Engineer: What surface does the binder cover on this target, a ribonucleoprotein from the TACK group of archaea?

The target sequence is: MQNLKPFQIETGKKPMEELLKLIGSPVLVKLKNGMSYKGNLVKIDNYMNIYLQNAEEYDDNEKQIASYGDIIIRGNNILYVINPSLA

The starting minibinder is: SESSSEKQFLPIIIEFFWKLANFLKENGGELSEEQREEVLEEFREALRDAKKRFPHPPSREVFEELFEYFFGDSEEFKELLEELEEIYEEIMSQ

Modelled complex:
């Protein structure tokens, strides 16, 4: 492992491993339209289409406006995905 | 903490570069002018929104290392990197 690059400090992990850690975790999914979803991330593909369990929909003020079961969110609608409990 | 904020920013940058790299792979390694404008605006929107939650983005050096991981250091993507860096620096300075 090269120690010249700060991102790879932790035991030779690749950037994609940081993303893959989200699988199996609760996540916040922020959409381009200002809405967001919270749920358990089950799958993510190469287009960033994602499968969430127990999804809850929130408006731009973080007010819950709907609950769904399992949903798929198209990657082209997604700004980003994070695990909010880590912050 | 600044370290926690920076860690939360990392997936956001990685996701963007990963999606862009996959798109380029499927589209012959090039972006049309319209596609380039859309990519840059999407990046700006993602970073602007992320900074509302996480006020301390990672250093420019970290950003450049992530870019190199996904795109290499070839001349082919140098202009794209420069444009993305301008956006990143704009967001970091706010």
């Amino acid at each position: 492992m090269q120690n010249l690059k700060p991102f790879q400090i932790e035991t030779g992990k690749k950037p994609m491993e940081e993303l893959l850690k989200l699988i199996g975790s609760p996540v916040l999914v922020k959409l381009k339209n200002g809405m967001s979803y919270k749920g358990n991330l089950v799958k993510i593909d190469n287009y960033m289409n994602i499968y969430l369990q127990n999804a809850e929909e929130y408006d731009d003020n973080e007010k819950q406006i709907a609950s769904y079961g399992d949903i798929i969110i198209r990657g082209n609608n997604i700004l980003y995905v994070i695990n909010p409990s880590l912050a | 903490s600044e370290s926690s904020s920076e860690k939360q920013f990392l997936p956001i940058i990685i996701e963007f570069f990963w999606k862009l790299a996959n798109f380029l792979k499927e589209n012959g390694g090039e972006l049309s002018e319209e596609q380039r404008e859309e990519v840059l605006e999407e990046f700006r929107e993602a970073l602007r929104d992320a900074k509302k939650r996480f006020p301390h983005p990672p250093s420019r050096e970290v950003f450049e290392e992530l870019f190199e991981y996904f795109f290499g250091d070839s001349e082919e993507f140098k202009e794209l990197l420069e444009e993305l860096e301008e956006i990143y620096e704009e967001i970091m300075s706010q």

Analyst: It covers the helices near the target's N-terminus and the neighbouring strands, a largely hydrophobic surface with charged edges. Binder helix 1 runs across the middle, helix 2 meets the strands, and helix 3 lies by the N-terminal region. All structures and binding changes here are computed predictions, not observations.

Engineer: The first step makes the substitutions R48K, R53H and E68K. How does it fare?

Analyst: It is a poorer predicted binder than the start. Binder R53 packs against target L28 and forms a salt bridge with target E62, which the shorter, mostly neutral histidine only grazes. That loss may matter most, since positions 48 and 68 make little contact.

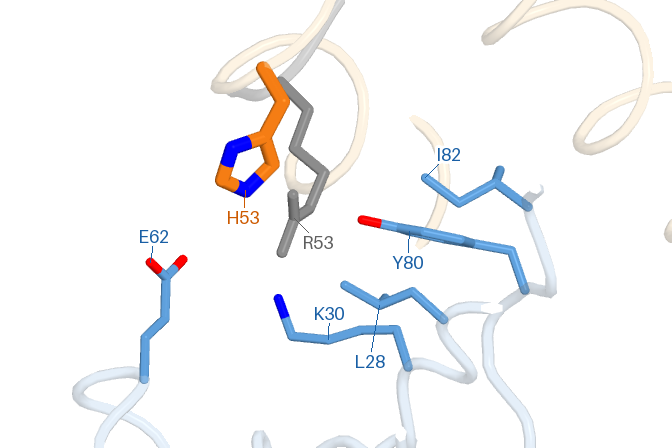
R53H near target L28, E62 and Y80, with the old side chain gray, the new one orange and target residues blue. In every panel, a dashed line is a polar contact in that particular model; the text follows the consensus of the predictions, so the two can differ.

Engineer: What about E26L, R53E and E65L?

Analyst: These give a much poorer predicted binder, with no reliable pose. Leucine cannot keep binder E26's hydrogen bond to target Y47, and E53 would face the like charge of target E62. Binder E65's packing against target K5 could also suffer.

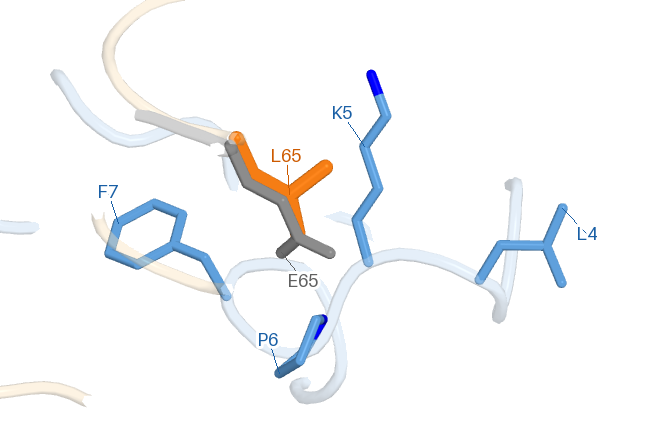
E65L laid onto the earlier pose, near target K5, P6 and F7.

Engineer: And S4W, E15V and V62L?

Analyst: The result is a far poorer predicted binder, and its pose shifts. Binder V15 still touches target L19 and M48, but cannot make the glutamate's hydrogen bond to the target V81 backbone. Binder W4 gains target L86, while L62 loses target P6.

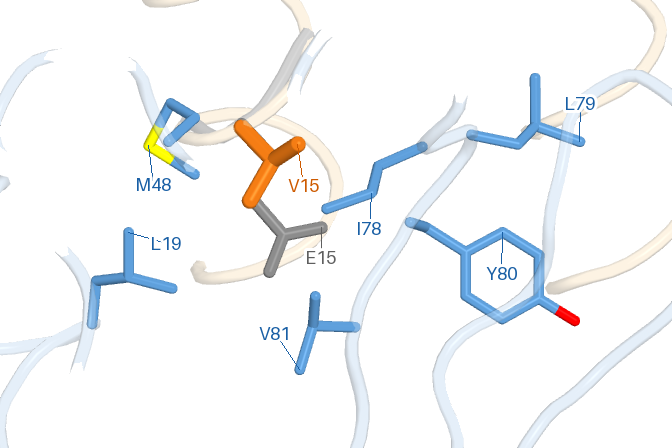
E15V near target L19, M48 and V81, with the old binder laid onto the new pose.

Engineer: Suppose the substitutions are I14Y, E42D and E68Q.

Analyst: That is a much poorer predicted binder. Binder I14 fits among target F7, P15, E18 and L19, whereas tyrosine meets P15 and M16. The pose moves and binder W18 loses part of its packing, suggesting the ring is too bulky. Binder D42 preserves the salt bridge to target K32.

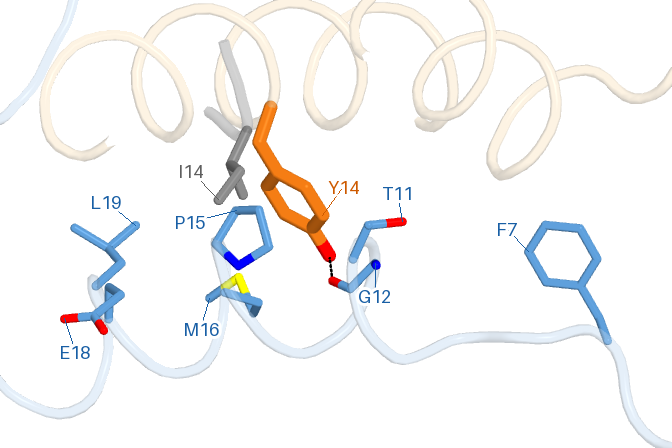
I14Y among target F7, P15, M16, E18 and L19.

Engineer: What do S4A and A46I do?

Analyst: They make a better predicted binder, which becomes the working design. Binder position 46 still rests on target L79, and isoleucine plausibly covers that hydrophobic side chain more fully. Binder D49 now touches it too. Binder A4 has no steady contact, though alanine may help by favoring the helix.

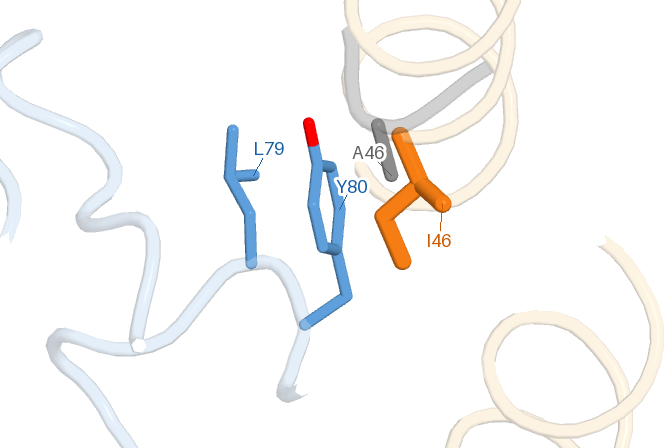
A46I beside target L79 and Y80.

Engineer: On that design, what about I12F, W18F and F70L?

Analyst: This variant is a far poorer predicted binder and has no dependable pose. Three hydrophobic contacts change together: binder I12 on target Y80 and I82, binder W18 between target M16 and M48, and binder F70 on target P15 and M16. Their effects cannot be separated.

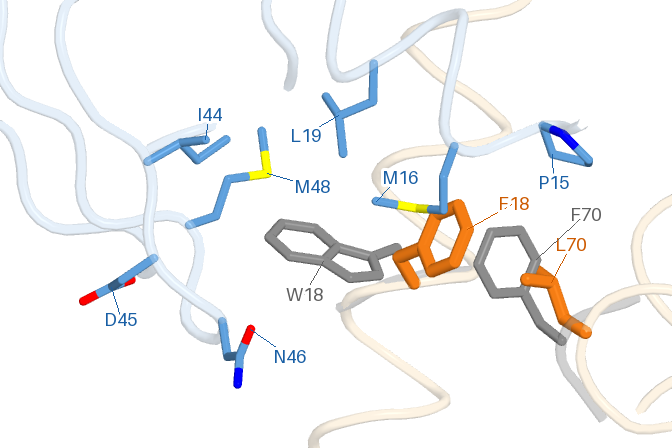
W18F and F70L laid onto the earlier pose, near target P15, M16, L19 and M48.

Engineer: How about I12M with E65D?

Analyst: The pair yields a poorer predicted binder. Binder M12 keeps target Y80 and I82, but binder D49 loses packing against target K30 and L79. Binder D65 also sits near target E10, where repulsion may contribute.

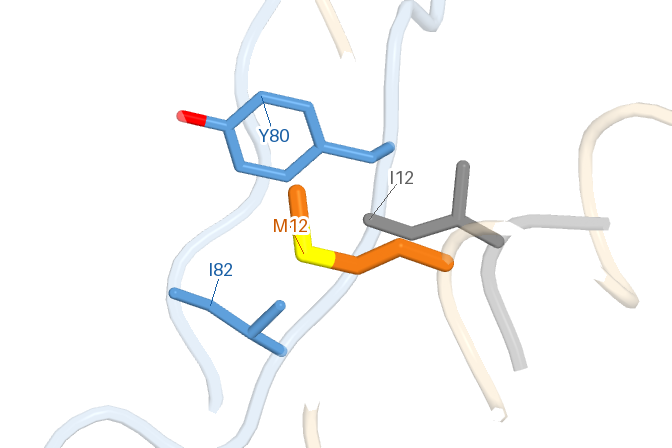
I12M against target Y80 and I82.

Engineer: What happens with I46N, R53Q and F70Y?

Analyst: It becomes a much poorer predicted binder, despite new hydrogen bonds from binder N46 to the target L79 backbone and from binder Q53 to target Y80. The salt bridge to target E62 is gone, and binder Y70 keeps target P15 but loses M16. The polar gains apparently do not offset those losses.

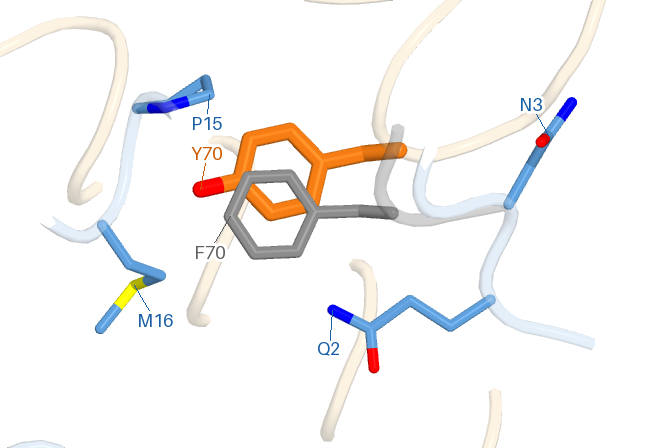
F70Y near target P15 and M16.

Engineer: And K19R, A50S and F70V?

Analyst: A far poorer predicted binder results, in a shifted pose. Binder R19 keeps target M48 and bonds to the target L79 backbone, while binder position 50 still just brushes target Y80. Binder V70 scarcely reaches target P15 and loses M16, so valine may leave that patch underfilled.

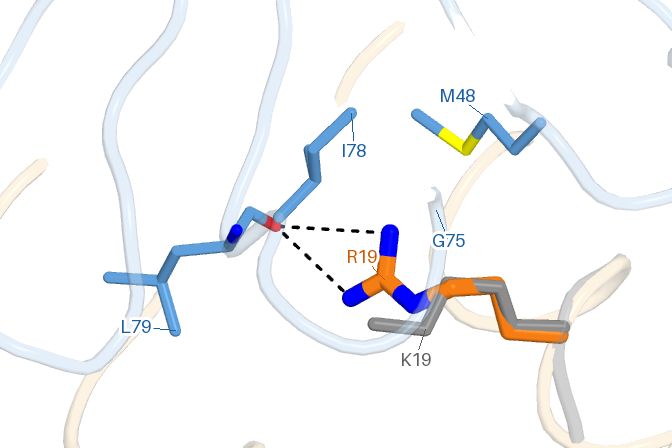
K19R near target M48, I78 and L79, with the old binder laid onto the new pose.

Engineer: What follows from I12L and N22R?

Analyst: They produce a much poorer predicted binder. Binder L12 retains target Y80 and I82, though its different branching may alter the fit. Binder R22 lies against target Y47 and gives up the short asparagine's hydrogen bond to the target N46 backbone, another possible cost.

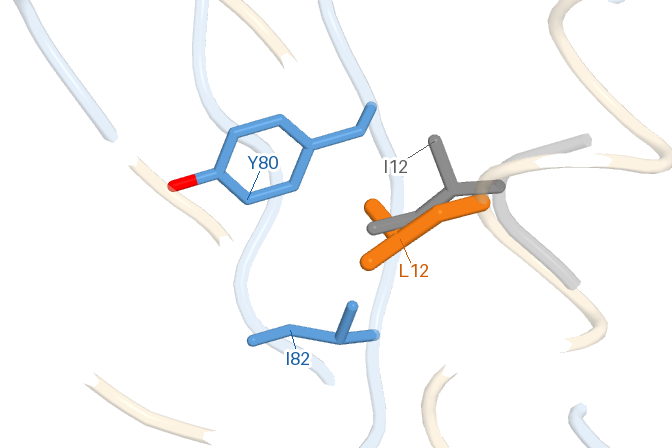
I12L against target Y80 and I82.

Engineer: Consider W18Y, R53M and L66A.

Analyst: That combination is a poorer predicted binder. Binder Y18 hydrogen-bonds to target N46 but no longer reaches target I44 or D45. Binder M53 trades the salt bridge with target E62 for packing on target Y80, and A66 touches target F7 instead of P15. Any of these could contribute.

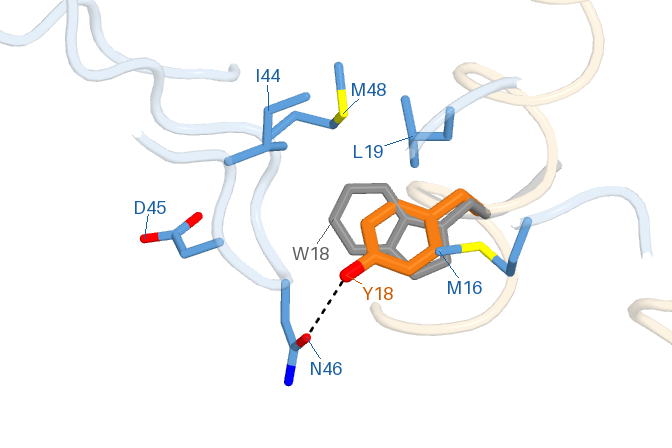
W18Y among target M16, L19, I44, D45, N46 and M48.

Engineer: What of Q8N, P11Y and W18K?

Analyst: This is a better predicted binder, and all three substitutions enter the working design. Binder P11 hardly touches the target, whereas Y11 packs against target E18, L19, L22 and L86. Removing proline may also steady helix 1. Binder N8 meets target I82 and L86 and bonds to the target N83 backbone.

In the shifted pose, binder K7 forms a salt bridge with target E18. Binder K18 keeps only target M16 and M48, so the tryptophan's broad contact is dispensable in this combination, although lysine itself may not be an improvement.

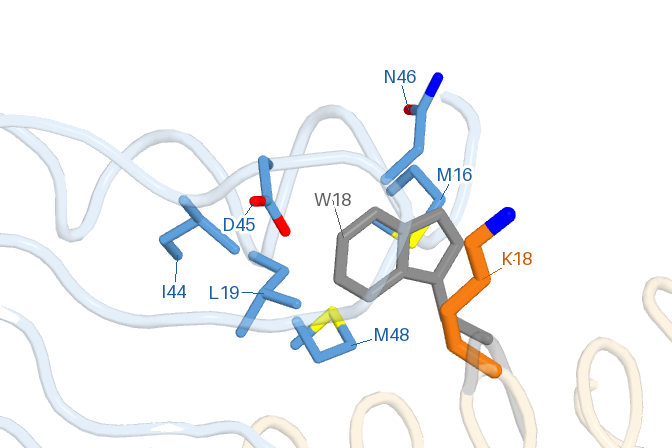
W18K near target M16, L19, N46 and M48.

Engineer: From there, what do S3V, Y69V and F70T give?

Analyst: They give a poorer predicted binder. Binder V69 keeps target P15 but loses K14, and T70 loses target M16 and only skims P15. Small branched side chains probably cover this helix less well than rings do. Binder position 3 has no steady contact either way.

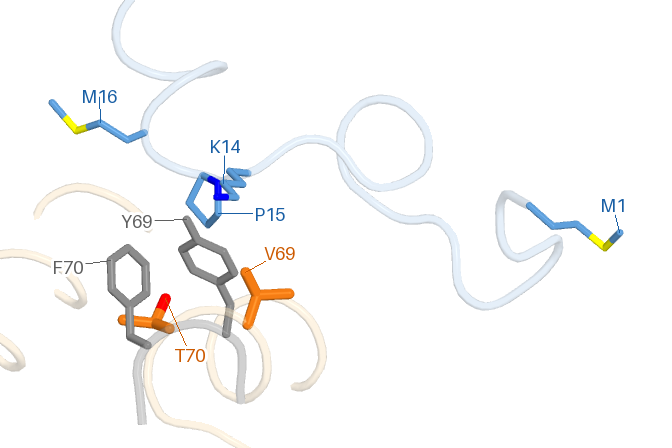
Y69V and F70T near target K14, P15 and M16.

Engineer: And A4P, N8Q and Y11L?

Analyst: The variant is a far poorer predicted binder. Binder L11 holds target L19 and L22 but loses E18 and L86, the pose shifts, and binder K7's salt bridge disappears. Binder P4 loosens from target L86 and A87. Since Q8 keeps the asparagine's contacts, positions 11 and 4 are likelier causes.

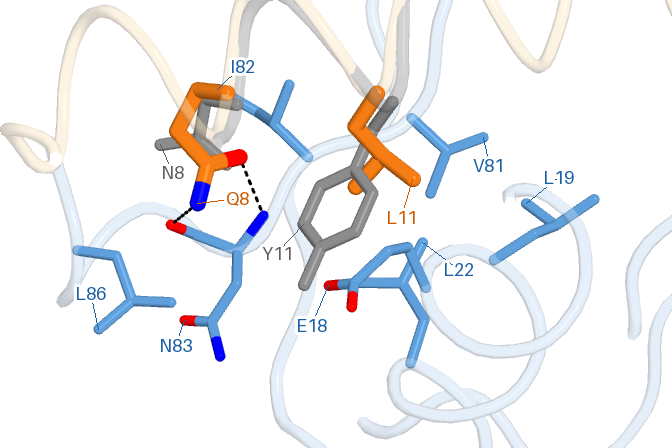
Y11L and N8Q near target E18, L19, L22, N83 and L86.

Engineer: How do I12Y, K18M and D49E fare?

Analyst: Together they make a much poorer predicted binder, without a trustworthy pose. Binder D49 pairs with target K30 and hydrogen-bonds to target Y80, which binder I12 also touches. Enlarging both may crowd that site, though the change at binder position 18, beside target M16 and M48, could also matter.

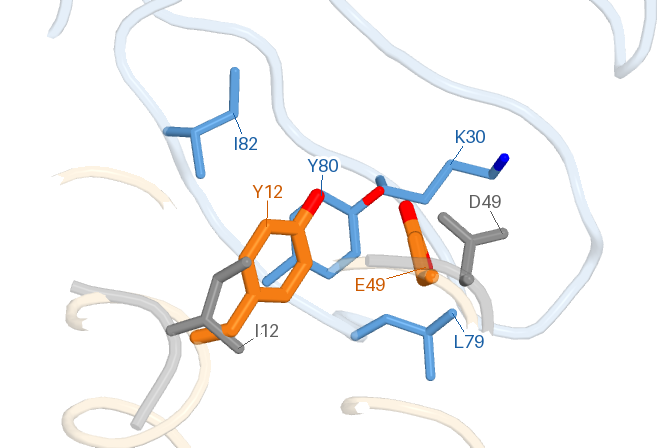
D49E and I12Y laid onto the earlier pose, near target K30, L79, Y80 and I82.

Engineer: What about E6L with I14S?

Analyst: That is a far poorer predicted binder. Binder L6 picks up target E10, but S14 loses target P15 and keeps only L19. A small polar side chain seems ill suited to this hydrophobic spot. Binder K18 also loses target M48.

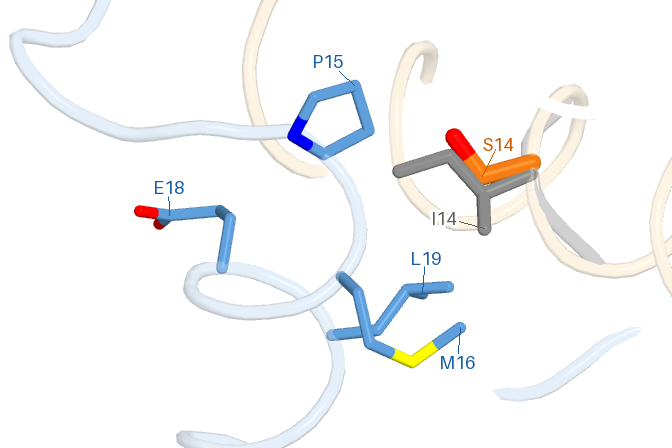
I14S near target P15, M16, E18 and L19.

Engineer: And E15K with E61M?

Analyst: The outcome is a much poorer predicted binder for which no clear pose emerges. Binder E61 has no steady contact, which points tentatively to position 15. Lysine there would put a positive charge among target L19, M48 and V81, and could not accept the backbone hydrogen bond as glutamate can.

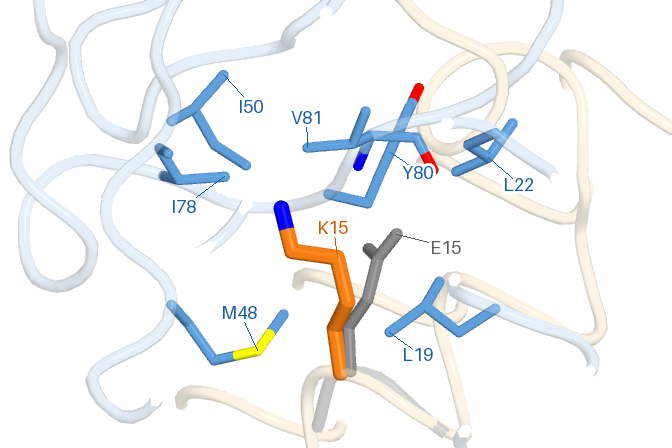
E15K laid onto the earlier pose, near target L19, M48 and V81.

Engineer: What do E2L, E15Y and E33P do?

Analyst: They make a better predicted binder and join the working design. Binder Y15 keeps target L19, M48 and V81, reaches I50 and I78, and hydrogen-bonds to the backbone of M48 instead of V81. It plausibly fills the pocket while satisfying a polar group. Binder L2 adds packing on target E10, so the credit may be shared, while P33 makes no steady contact.

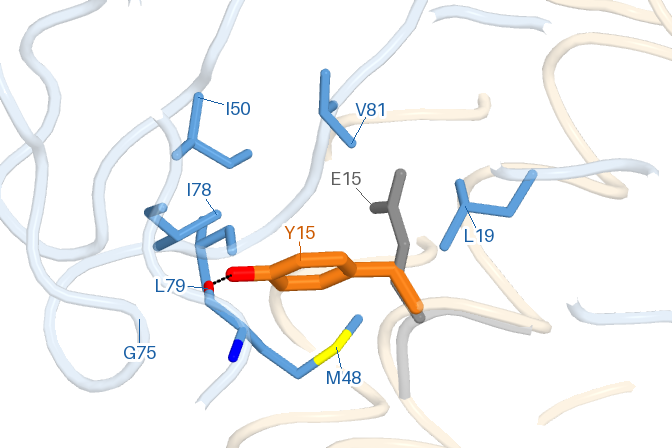
E15Y among target L19, M48, I50, I78 and V81.

Engineer: Which design is best overall?

Analyst: That one, which carries E2L, S4A, Q8N, P11Y, E15Y, W18K, E33P and A46I. It is a far better predicted binder than the start, with a confidently modelled interface.

Its sequence is: SLSASEKNFLYIIIYFFKKLANFLKENGGELSPEQREEVLEEFREILRDAKKRFPHPPSREVFEELFEYFFGDSEEFKELLEELEEIYEEIMSQ

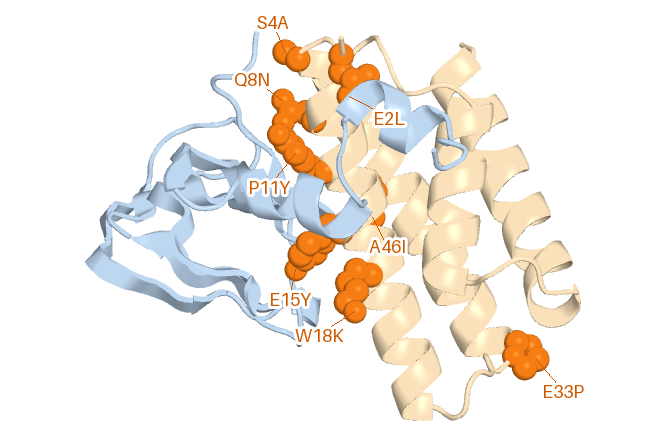
The final complex, with the target pale blue, the binder pale orange and side chains that differ from the start as orange spheres.

Engineer: So what does this target want from a binder?

Analyst: The predictions favor a hydrophobic core on binder helix 1, with tyrosines at 11 and 15 on either side of target L19, and isoleucines at 12 and 14. They also favor binder I46 on target L79, and aromatic Y69 and F70 over target P15. Around that core, they favor binder N8 and N22 for backbone hydrogen bonds, and binder E42, D49 and R53 paired with target K32, K30 and E62.

They disfavor reshaping binder positions 12, 14 or 70, placing valine or lysine at 15, and removing the positive charge at 53. Every step combines substitutions, so each single-position preference remains an inference.